# Mutations in an antibody Fv directed at a putative transcriptional regulator

The target is a putative transcriptional regulator from Alphaproteobacteria.

Target sequence: MRLIVRLRAHREAAGLTQAALADAVGVSRKTVNTIENGVFVPSTELALRLAAALGARVEDLFALPPD

Starting Fv, with heavy (HC) and light (LC) chains each numbered sequentially: VH: EVQLVESGGGLVQPGGSLRLSCAASGFTVIEYYMNWVRQAPGKGLEWVSYIEQYSDDTYYADSVKGRFTISRDNAKNSLYLQMNSLRAEDTAVYYCARGLSRLDPFQYFEHWGQGTLVTVSS VL: DIQLTQSPSSLSASVGDRVTITCQASQDISDDLNWYQQKPGKAPKLLIYDASKLQTGVPSRFSGSGSGTDFTFTISSLQPEDIATYYCQQDDLSHPVTFGGGTKVEIK

The predicted pose of the binder on its target:
Amino acid sequence: MRLIVRLRAHREAAGLTQAALADAVGVSRKTVNTIENGVFVPSTELALRLAAALGARVEDLFALPPD
Amino acid sequence: EVQLVESGGGLVQPGGSLRLSCAASGFTVIEYYMNWVRQAPGKGLEWVSYIEQYSDDTYYADSVKGRFTISRDNAKNSLYLQMNSLRAEDTAVYYCARGLSRLDPFQYFEHWGQGTLVTVSS
Amino acid sequence: DIQLTQSPSSLSASVGDRVTITCQASQDISDDLNWYQQKPGKAPKLLIYDASKLQTGVPSRFSGSGSGTDFTFTISSLQPEDIATYYCQQDDLSHPVTFGGGTKVEIK
Repeated sequence: MRLIVRLRAHREAAGLTQAALADAVGVSRKTVNTIENGVFVPSTELALRLAAALGARVEDLFALPPD
Repeated sequence: EVQLVESGGGLVQPGGSLRLSCAASGFTVIEYYMNWVRQAPGKGLEWVSYIEQYSDDTYYADSVKGRFTISRDNAKNSLYLQMNSLRAEDTAVYYCARGLSRLDPFQYFEHWGQGTLVTVSS
Repeated sequence: DIQLTQSPSSLSASVGDRVTITCQASQDISDDLNWYQQKPGKAPKLLIYDASKLQTGVPSRFSGSGSGTDFTFTISSLQPEDIATYYCQQDDLSHPVTFGGGTKVEIK
């Protein structure tokens, strides 16, 4: 999986724990943790909810490698 | 309050069919992975099937594949298990169990129904 | 499919004893293991999720540990109401859900 994940940095900048962000978007803390560690790729809906909760764009949180 | 109520169990001969129902309240079934789990008398738990949220994608244990069909009726907020070609080894209490939300990939079951008994016997 | 082997299949212990149940997975499932209590005639009740996390409302005498293939469930001080059968269950992302065979716990 070559997804670039920047979720942790944005979550920490927003001052949220993994548990708090998980509650805000309606998933388990484990789900947030596995996304941040690159183990689980979120659905489009979950990615949008994460972006909204953090006041960010989806592409700020998740990107494909160049080329 | 989350509730799951199974019905439709009973006595059936081998080769017969039954349709189990699970009426849900306190949540919307389409938003969750919904599961059937069974338990033969005096035996352990066996996962049977689940249906994905917002789609009709389904998955089955090998022991029931091709014979059982899980389905959902969103207007009735209900889950079903159509059981065909029943065998003696299908005798069990069948539980309806709610997984996590559609956004979560992990599946553990906080909410269970009371179960409905299916007996397959001559 | 992932097979879960619970040990022992049954045990008897006195009130106040420490009870330990193990669950071994046929392959690495990280912390994707959950524990349930089932009393006769009742549906299972979730006690522990993600190997070690205590479900809301569950007494603190229940605990879980482990990762990978070897997991342990512990009752620190057995109470009369803890008579039940205990099941492990895995929910690893790439495999169908499976349950262990169960451990029946009785009071001596």

All structures and binding changes are computed predictions rather than laboratory measurements.

1. Predicted binding after HC R102Y/L103I/D104T is worse than that of the starting design, which remains the incumbent. In the original CDR-H3, HC R102 forms a salt bridge with target E45, HC L103 rests against target V27, E45, L46 and R49, and HC D104 hydrogen-bonds to target S28 and T31. The mutant has no reliable pose, so the loss of both charged side chains is only a possible explanation.

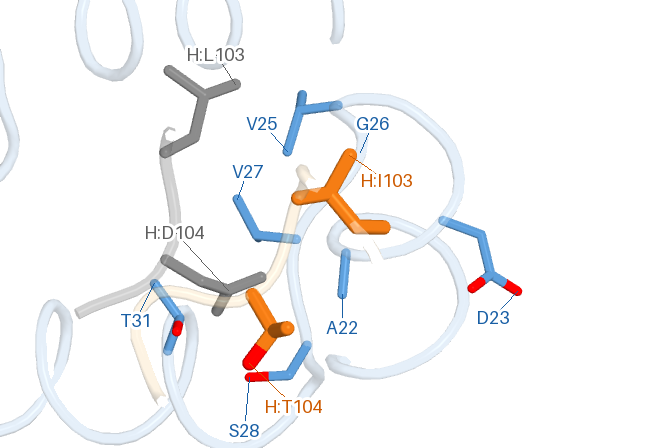
HC L103I/D104T is laid onto the earlier design's pose near target V27, S28 and T31, with old side chains gray, new ones orange and target residues blue. Dashes in these pictures mark polar contacts in a single prediction; some don't hold up in repeat predictions, and the text doesn't count them.

2. For HC D104Q/P105Y with LC K53D, the computed verdict is detrimental. LC K53 lies near the similarly charged target R29, so an acid there looks reasonable. However, the mutant also neutralizes HC D104 and puts a large ring where HC P105 meets target T31 and F40. These changes may outweigh any electrostatic gain, although the complex is too uncertain to tell.

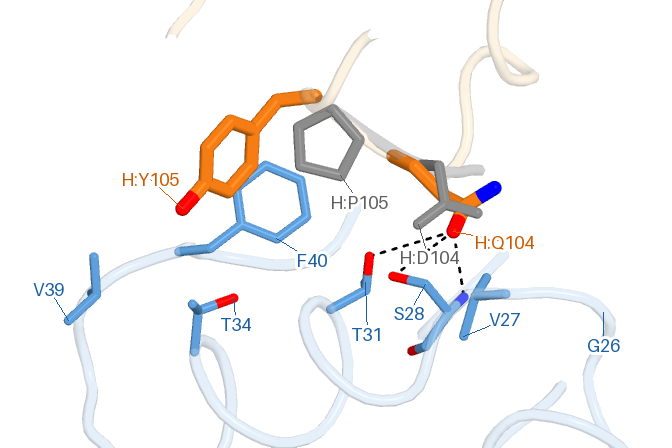
HC D104Q/P105Y is shown with target S28, T31 and F40.

3. The mutant combining HC R102K/P105E with LC D50E is predicted to bind less tightly than the incumbent. Two mutations keep their charge but alter the geometry available for salt bridges, from HC R102 to target E45 and from LC D50 to target K30. The third puts an acid where proline meets target F40, plausibly a poor match for an aromatic surface. No dependable pose distinguishes these effects.

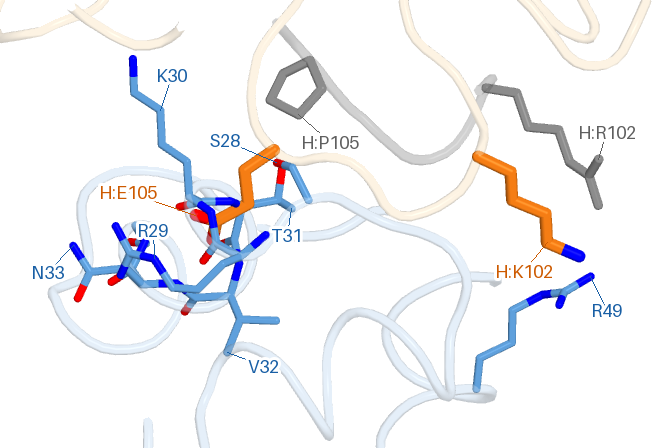
HC R102K/P105E is laid onto the earlier design's pose near target K30, T31, T34 and R49.

4. HC D104E/F106W enhances predicted affinity and becomes the incumbent. The longer HC E104 keeps the hydrogen bonds to target S28 and T31, including that to the S28 backbone, and now lies against S28 as well as V27. HC W106 retains contact with target K30 and T34 and adds T31, which HC P105 relinquishes. Fuller coverage of this loop and helix with the same chemistry may explain the gain, but neither mutation is tested alone.

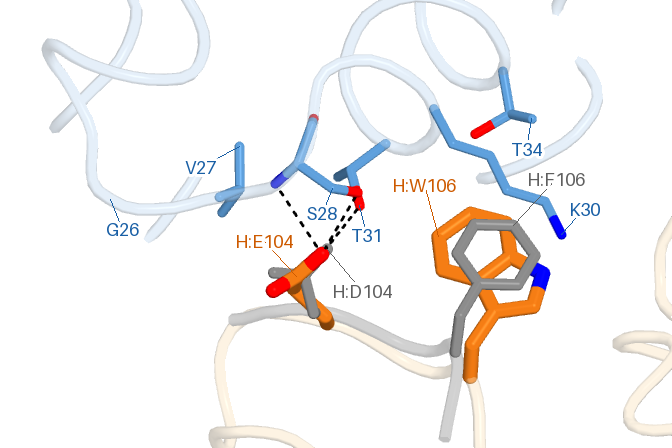
HC D104E/F106W is shown with target V27, S28, K30, T31 and T34.

5. In the modelled complex, LC D31Q/L93Y is an affinity-reducing change. In CDR-L1, glutamine gives up the salt bridge between LC D31 and target K30. In CDR-L3, LC L93 only grazes target F40, and tyrosine finds no lasting partner. The lost charge pair seems the likelier cause.

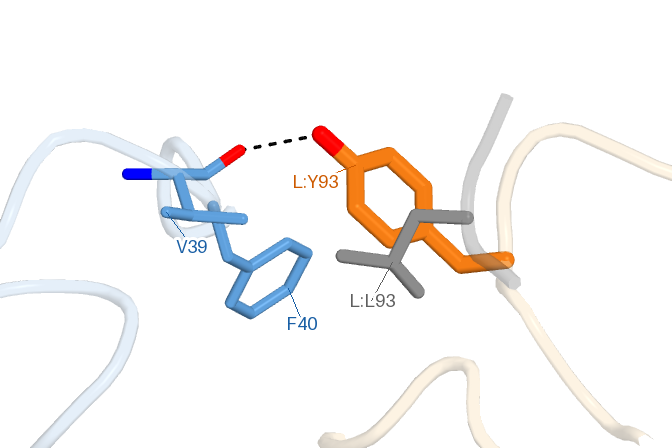
LC L93Y is shown with target V39 and F40.

6. HC R102H/E104Y pushes predicted binding sharply downward. Histidine, being mostly neutral, is a weak substitute for arginine opposite target E45, and tyrosine may be too bulky for the site where the carboxylate meets target S28 and T31. Both readings rest on the incumbent's contacts, since the mutant cannot be placed reliably.

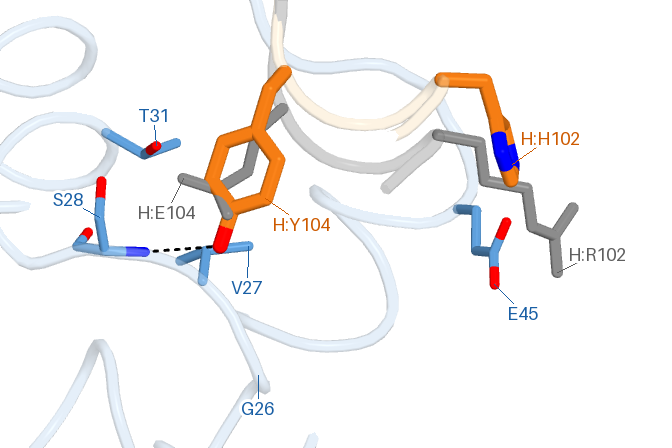
HC R102H/E104Y is shown with target S28, T31 and E45.

7. Binding after HC L103A/E104Y is expected to be far worse than that of the incumbent. Alanine removes most of the side chain that covers target V27, E45, L46 and R49, while tyrosine again replaces the hydrogen-bonding acid. Weakening adjacent anchors may be why no clear binding mode emerges.

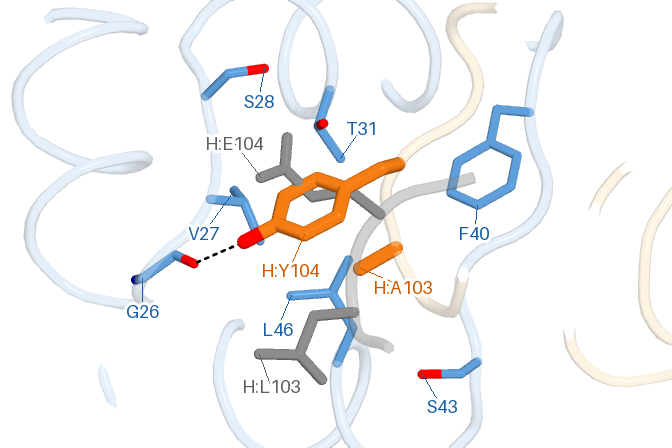
HC L103A/E104Y is shown with target V27, S28, T31 and L46.

8. The computed verdict on HC L103W/P105M is strongly detrimental. Tryptophan may overfill the space that leucine occupies beside target V27 and L46. Methionine could offer target F40 a nonpolar surface, but lacks proline's restraint on the loop backbone. The mutant's own contacts remain undetermined.

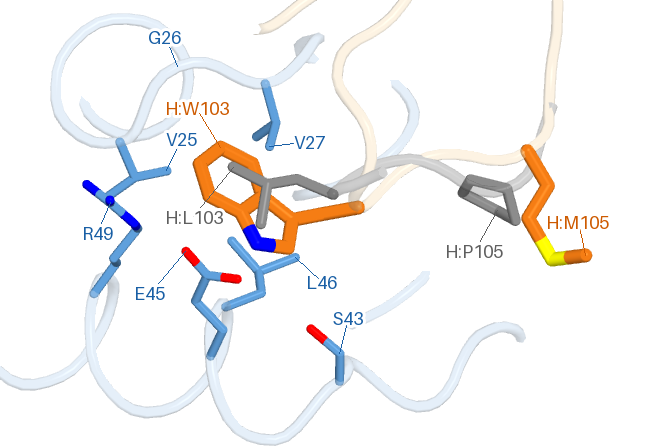
HC L103W/P105M is shown with target V27, E45, L46 and R49.

9. HC P105F/W106T may well bind far less tightly than the incumbent, according to the prediction. Threonine is probably too small to span target K30, T31 and T34 as tryptophan does, and an aromatic ring in place of the proline beside target F40 does not appear to compensate. No trustworthy pose supports a closer reading.

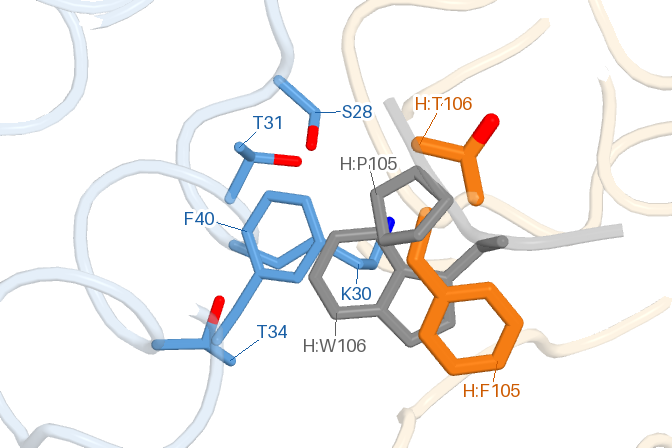
HC P105F/W106T is shown with target K30, T31, T34 and F40.

10. HC E110A with LC D31E/D92S enhances predicted affinity, and all three mutations pass into the incumbent. Whereas LC D31 pairs with target K30, the longer LC E31 pairs with target R29, leaving K30 to LC D32 and D50. Neither HC position 110 nor LC position 92 holds a steady target contact before or after. Engaging another basic residue may help, as may shedding acids that have no target partner, but the contributions cannot be separated.

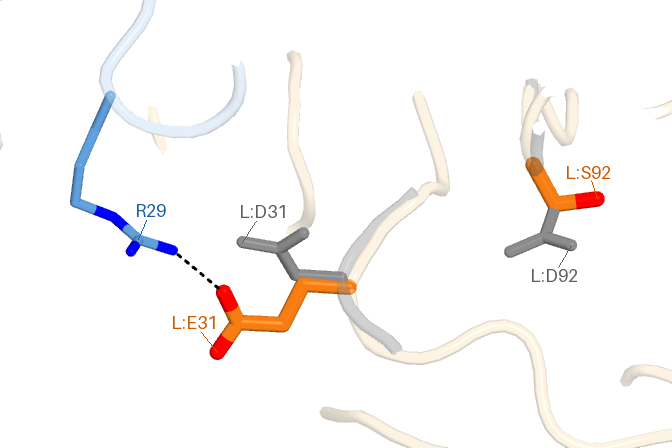
LC D31E/D92S is shown near target R29, with the old binder laid onto the new pose.

11. In the modelled complex, HC E52A/Q53N is a roughly affinity-neutral change and is not carried forward. These CDR-H2 positions make no persistent contact with the target in either form, which probably explains why shorter side chains are tolerated.

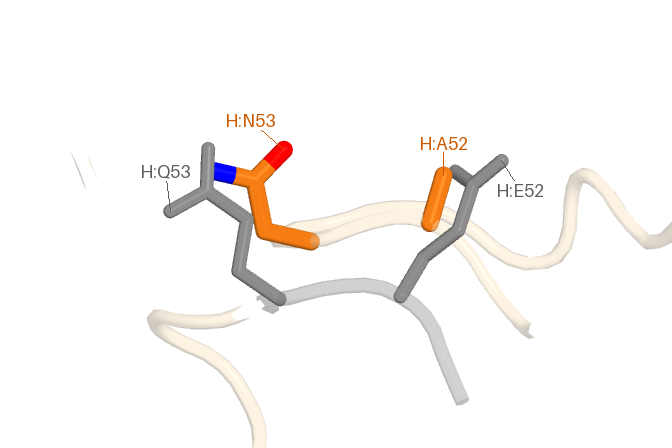
HC E52A/Q53N is shown with no target residue near enough to draw.

12. HC L103F/Y108R moves predicted binding downward. Phenylalanine keeps leucine's contacts with target V27, E45 and L46 and adds R49. Arginine preserves the hydrogen bond from HC position 108 to target S28, but loses tyrosine's packing there and brings positive charge near target K30. LC D50 also stops packing against that lysine. Repulsion at this basic site plausibly outweighs the added contact.

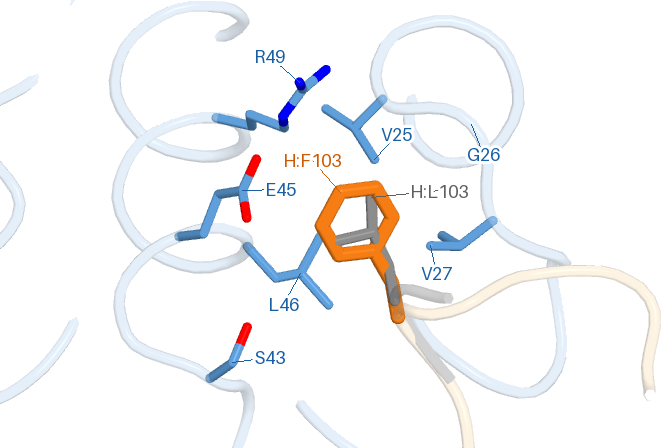
HC L103F is shown with target V27, E45, L46 and R49.

13. Computed binding after HC I30S/Y108E is worse than that of the incumbent. HC position 30, in CDR-H1, has no stable target contact with either side chain. HC Y108 both rests on and hydrogen-bonds to target S28, whereas glutamate merely brushes S28 and K30, and LC D50 again loses its packing against target K30. Removal of the tyrosine is therefore the more probable cause.

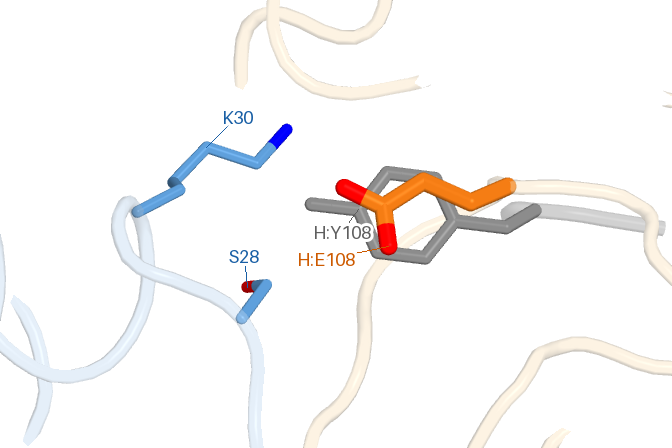
HC Y108E is shown with target S28 and K30.

14. For HC P105S with LC Y49W, the predicted verdict is strongly detrimental. Serine replaces the proline against target F40 with a polar, more flexible residue, while tryptophan enlarges a framework position that only skims target S28. Either a loosened loop or crowding could be responsible, but the mutant yields no credible pose.

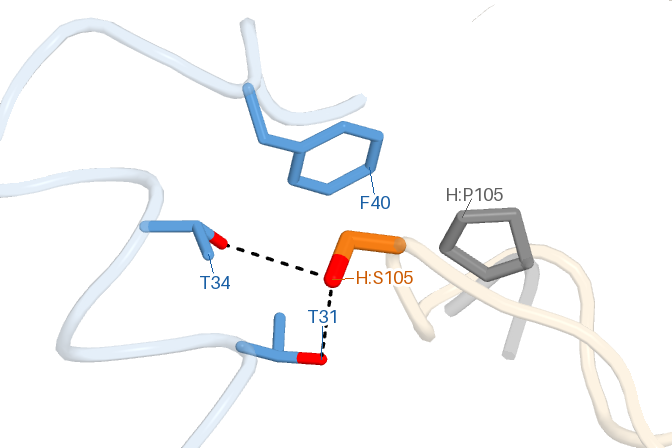
HC P105S is shown with target T31, T34 and F40.

15. HC S101G with LC D91G is expected to bind much less tightly than the incumbent. HC S101 hydrogen-bonds to the backbone of target G26, and the backbone of LC D91 bonds to target K30. Glycine could in principle retain a backbone bond, so the old contacts explain the result poorly, and the new ones are unresolved. Added flexibility in both CDR3 loops is one possibility.

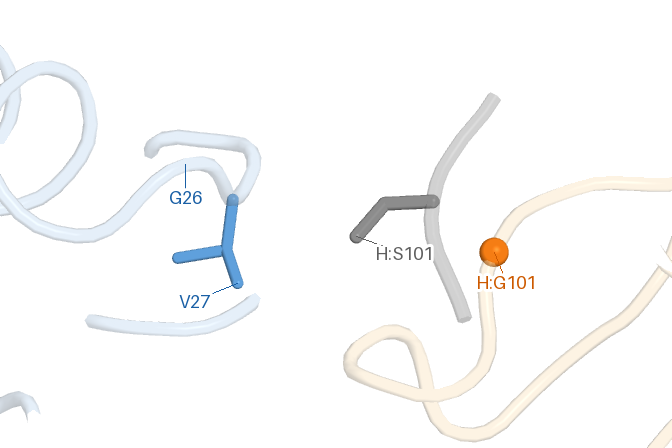
HC S101G is shown with target G26 and V27.

16. HC Y108E with LC E31D reduces predicted affinity. The shorter LC D31 still forms the salt bridge with target R29, but HC E108 again trades tyrosine's hydrogen bond and packing at target S28 for glancing contact. The recurrence suggests that an acid cannot replace this ring, even with target K30 nearby.

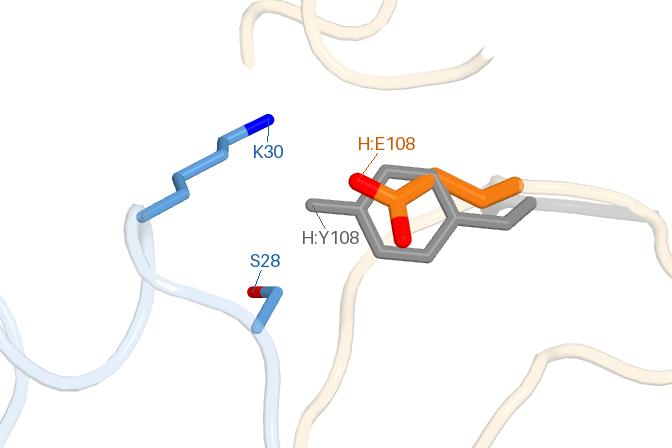
HC Y108E is shown beside target S28 and K30.

17. In the modelled complex, HC S101G with LC D32E is an affinity-enhancing change and gives the new incumbent. Glycine loses the hydrogen bond to target G26, while LC E32 keeps aspartate's packing and salt bridge at target K30. Elsewhere, HC Y33 gains contact with target F40 and HC Y54 with target S43. Against this, HC L103 leaves target V27, HC W106 no longer packs against target T31, and HC E31 approaches the like-charged target E45. A small repositioning that recruits CDR-H1 and CDR-H2 may underlie the gain. HC S101G is evidently tolerable here, which suggests that mutant 15 suffers from LC D91G or from the pairing of glycines.

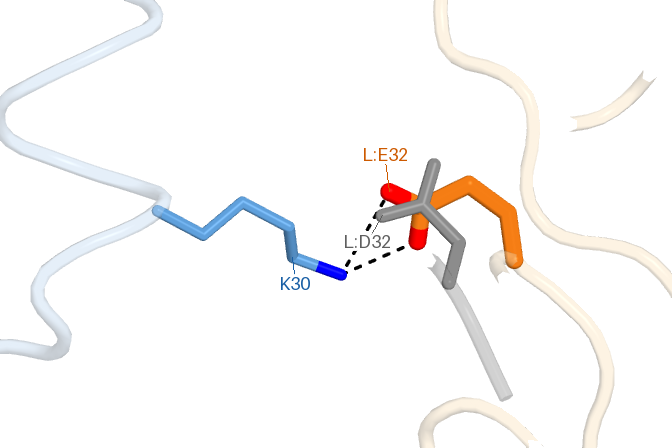
LC D32E is shown with target K30.

18. HC Y33F/E104P/P105I drives predicted binding steeply downward. Proline at HC position 104 cannot reproduce glutamate's hydrogen bonds to target S28 and T31, and the other mutations alter both residues that lie against target F40. Moving the proline by one position may also distort CDR-H3, although the pose is too uncertain to show this.

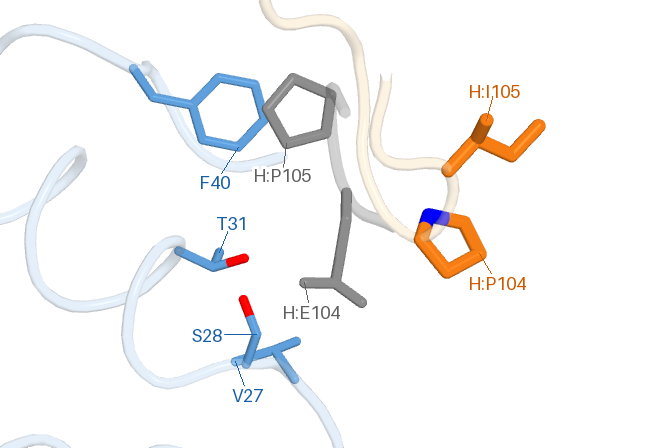
HC E104P/P105I is shown with target V27, S28, T31 and F40.

The best design overall is mutant 17, which carries HC S101G/D104E/F106W/E110A and LC D31E/D32E/D92S. It is predicted to bind far better than the starting design, with moderate confidence in its modelled interface.

Final sequence: VH: EVQLVESGGGLVQPGGSLRLSCAASGFTVIEYYMNWVRQAPGKGLEWVSYIEQYSDDTYYADSVKGRFTISRDNAKNSLYLQMNSLRAEDTAVYYCARGLGRLEPWQYFAHWGQGTLVTVSS VL: DIQLTQSPSSLSASVGDRVTITCQASQDISEELNWYQQKPGKAPKLLIYDASKLQTGVPSRFSGSGSGTDFTFTISSLQPEDIATYYCQQDSLSHPVTFGGGTKVEIK

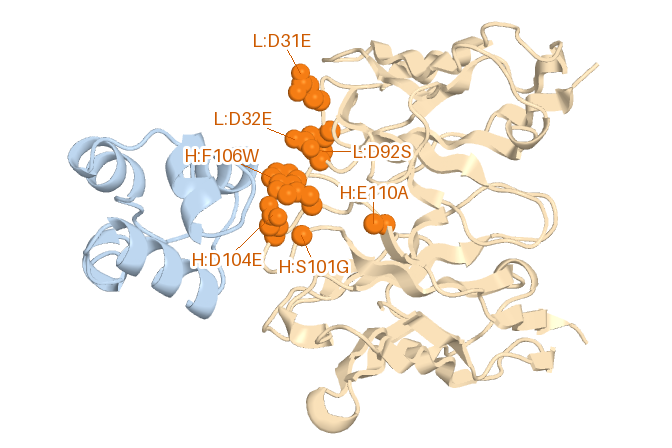
The whole final complex is shown with the target pale blue, the binder pale orange and the side chains that differ from the start as orange spheres.

For this target, the predictions favor an interface carried by CDR-H3: arginine at HC 102 to pair with target E45, leucine at HC 103 against target E45 and L46, glutamate at HC 104 to hydrogen-bond to target S28 and T31, and proline at HC 105 against target F40. They also favor tryptophan at HC 106, which in the final design covers target K30 and T34 and hydrogen-bonds to T31, and tyrosine at HC 108, whose final hydrogen bond is to target K30.

Around this core, the predictions favor LC acids facing the target's basic residues, with LC E32 and D50 at target K30. LC E31 can pair with target R29, although that bridge is not among the final contacts. Aromatic or nonpolar side chains complete the rim, with HC Y33 on target F40, HC Y54 on target S43 and LC L93 on target V39. Every predicted gain includes an aspartate lengthened to glutamate, but always alongside other mutations, so these preferences are inferred from combinations.

The predictions disfavor combinations that remove the acid at HC 104 or LC 31, replace HC R102, L103 or P105, shrink HC W106, or put either charge at HC 108. On the whole, they reward modest extensions that preserve the chemistry of an existing contact over changes in the character of the central loop.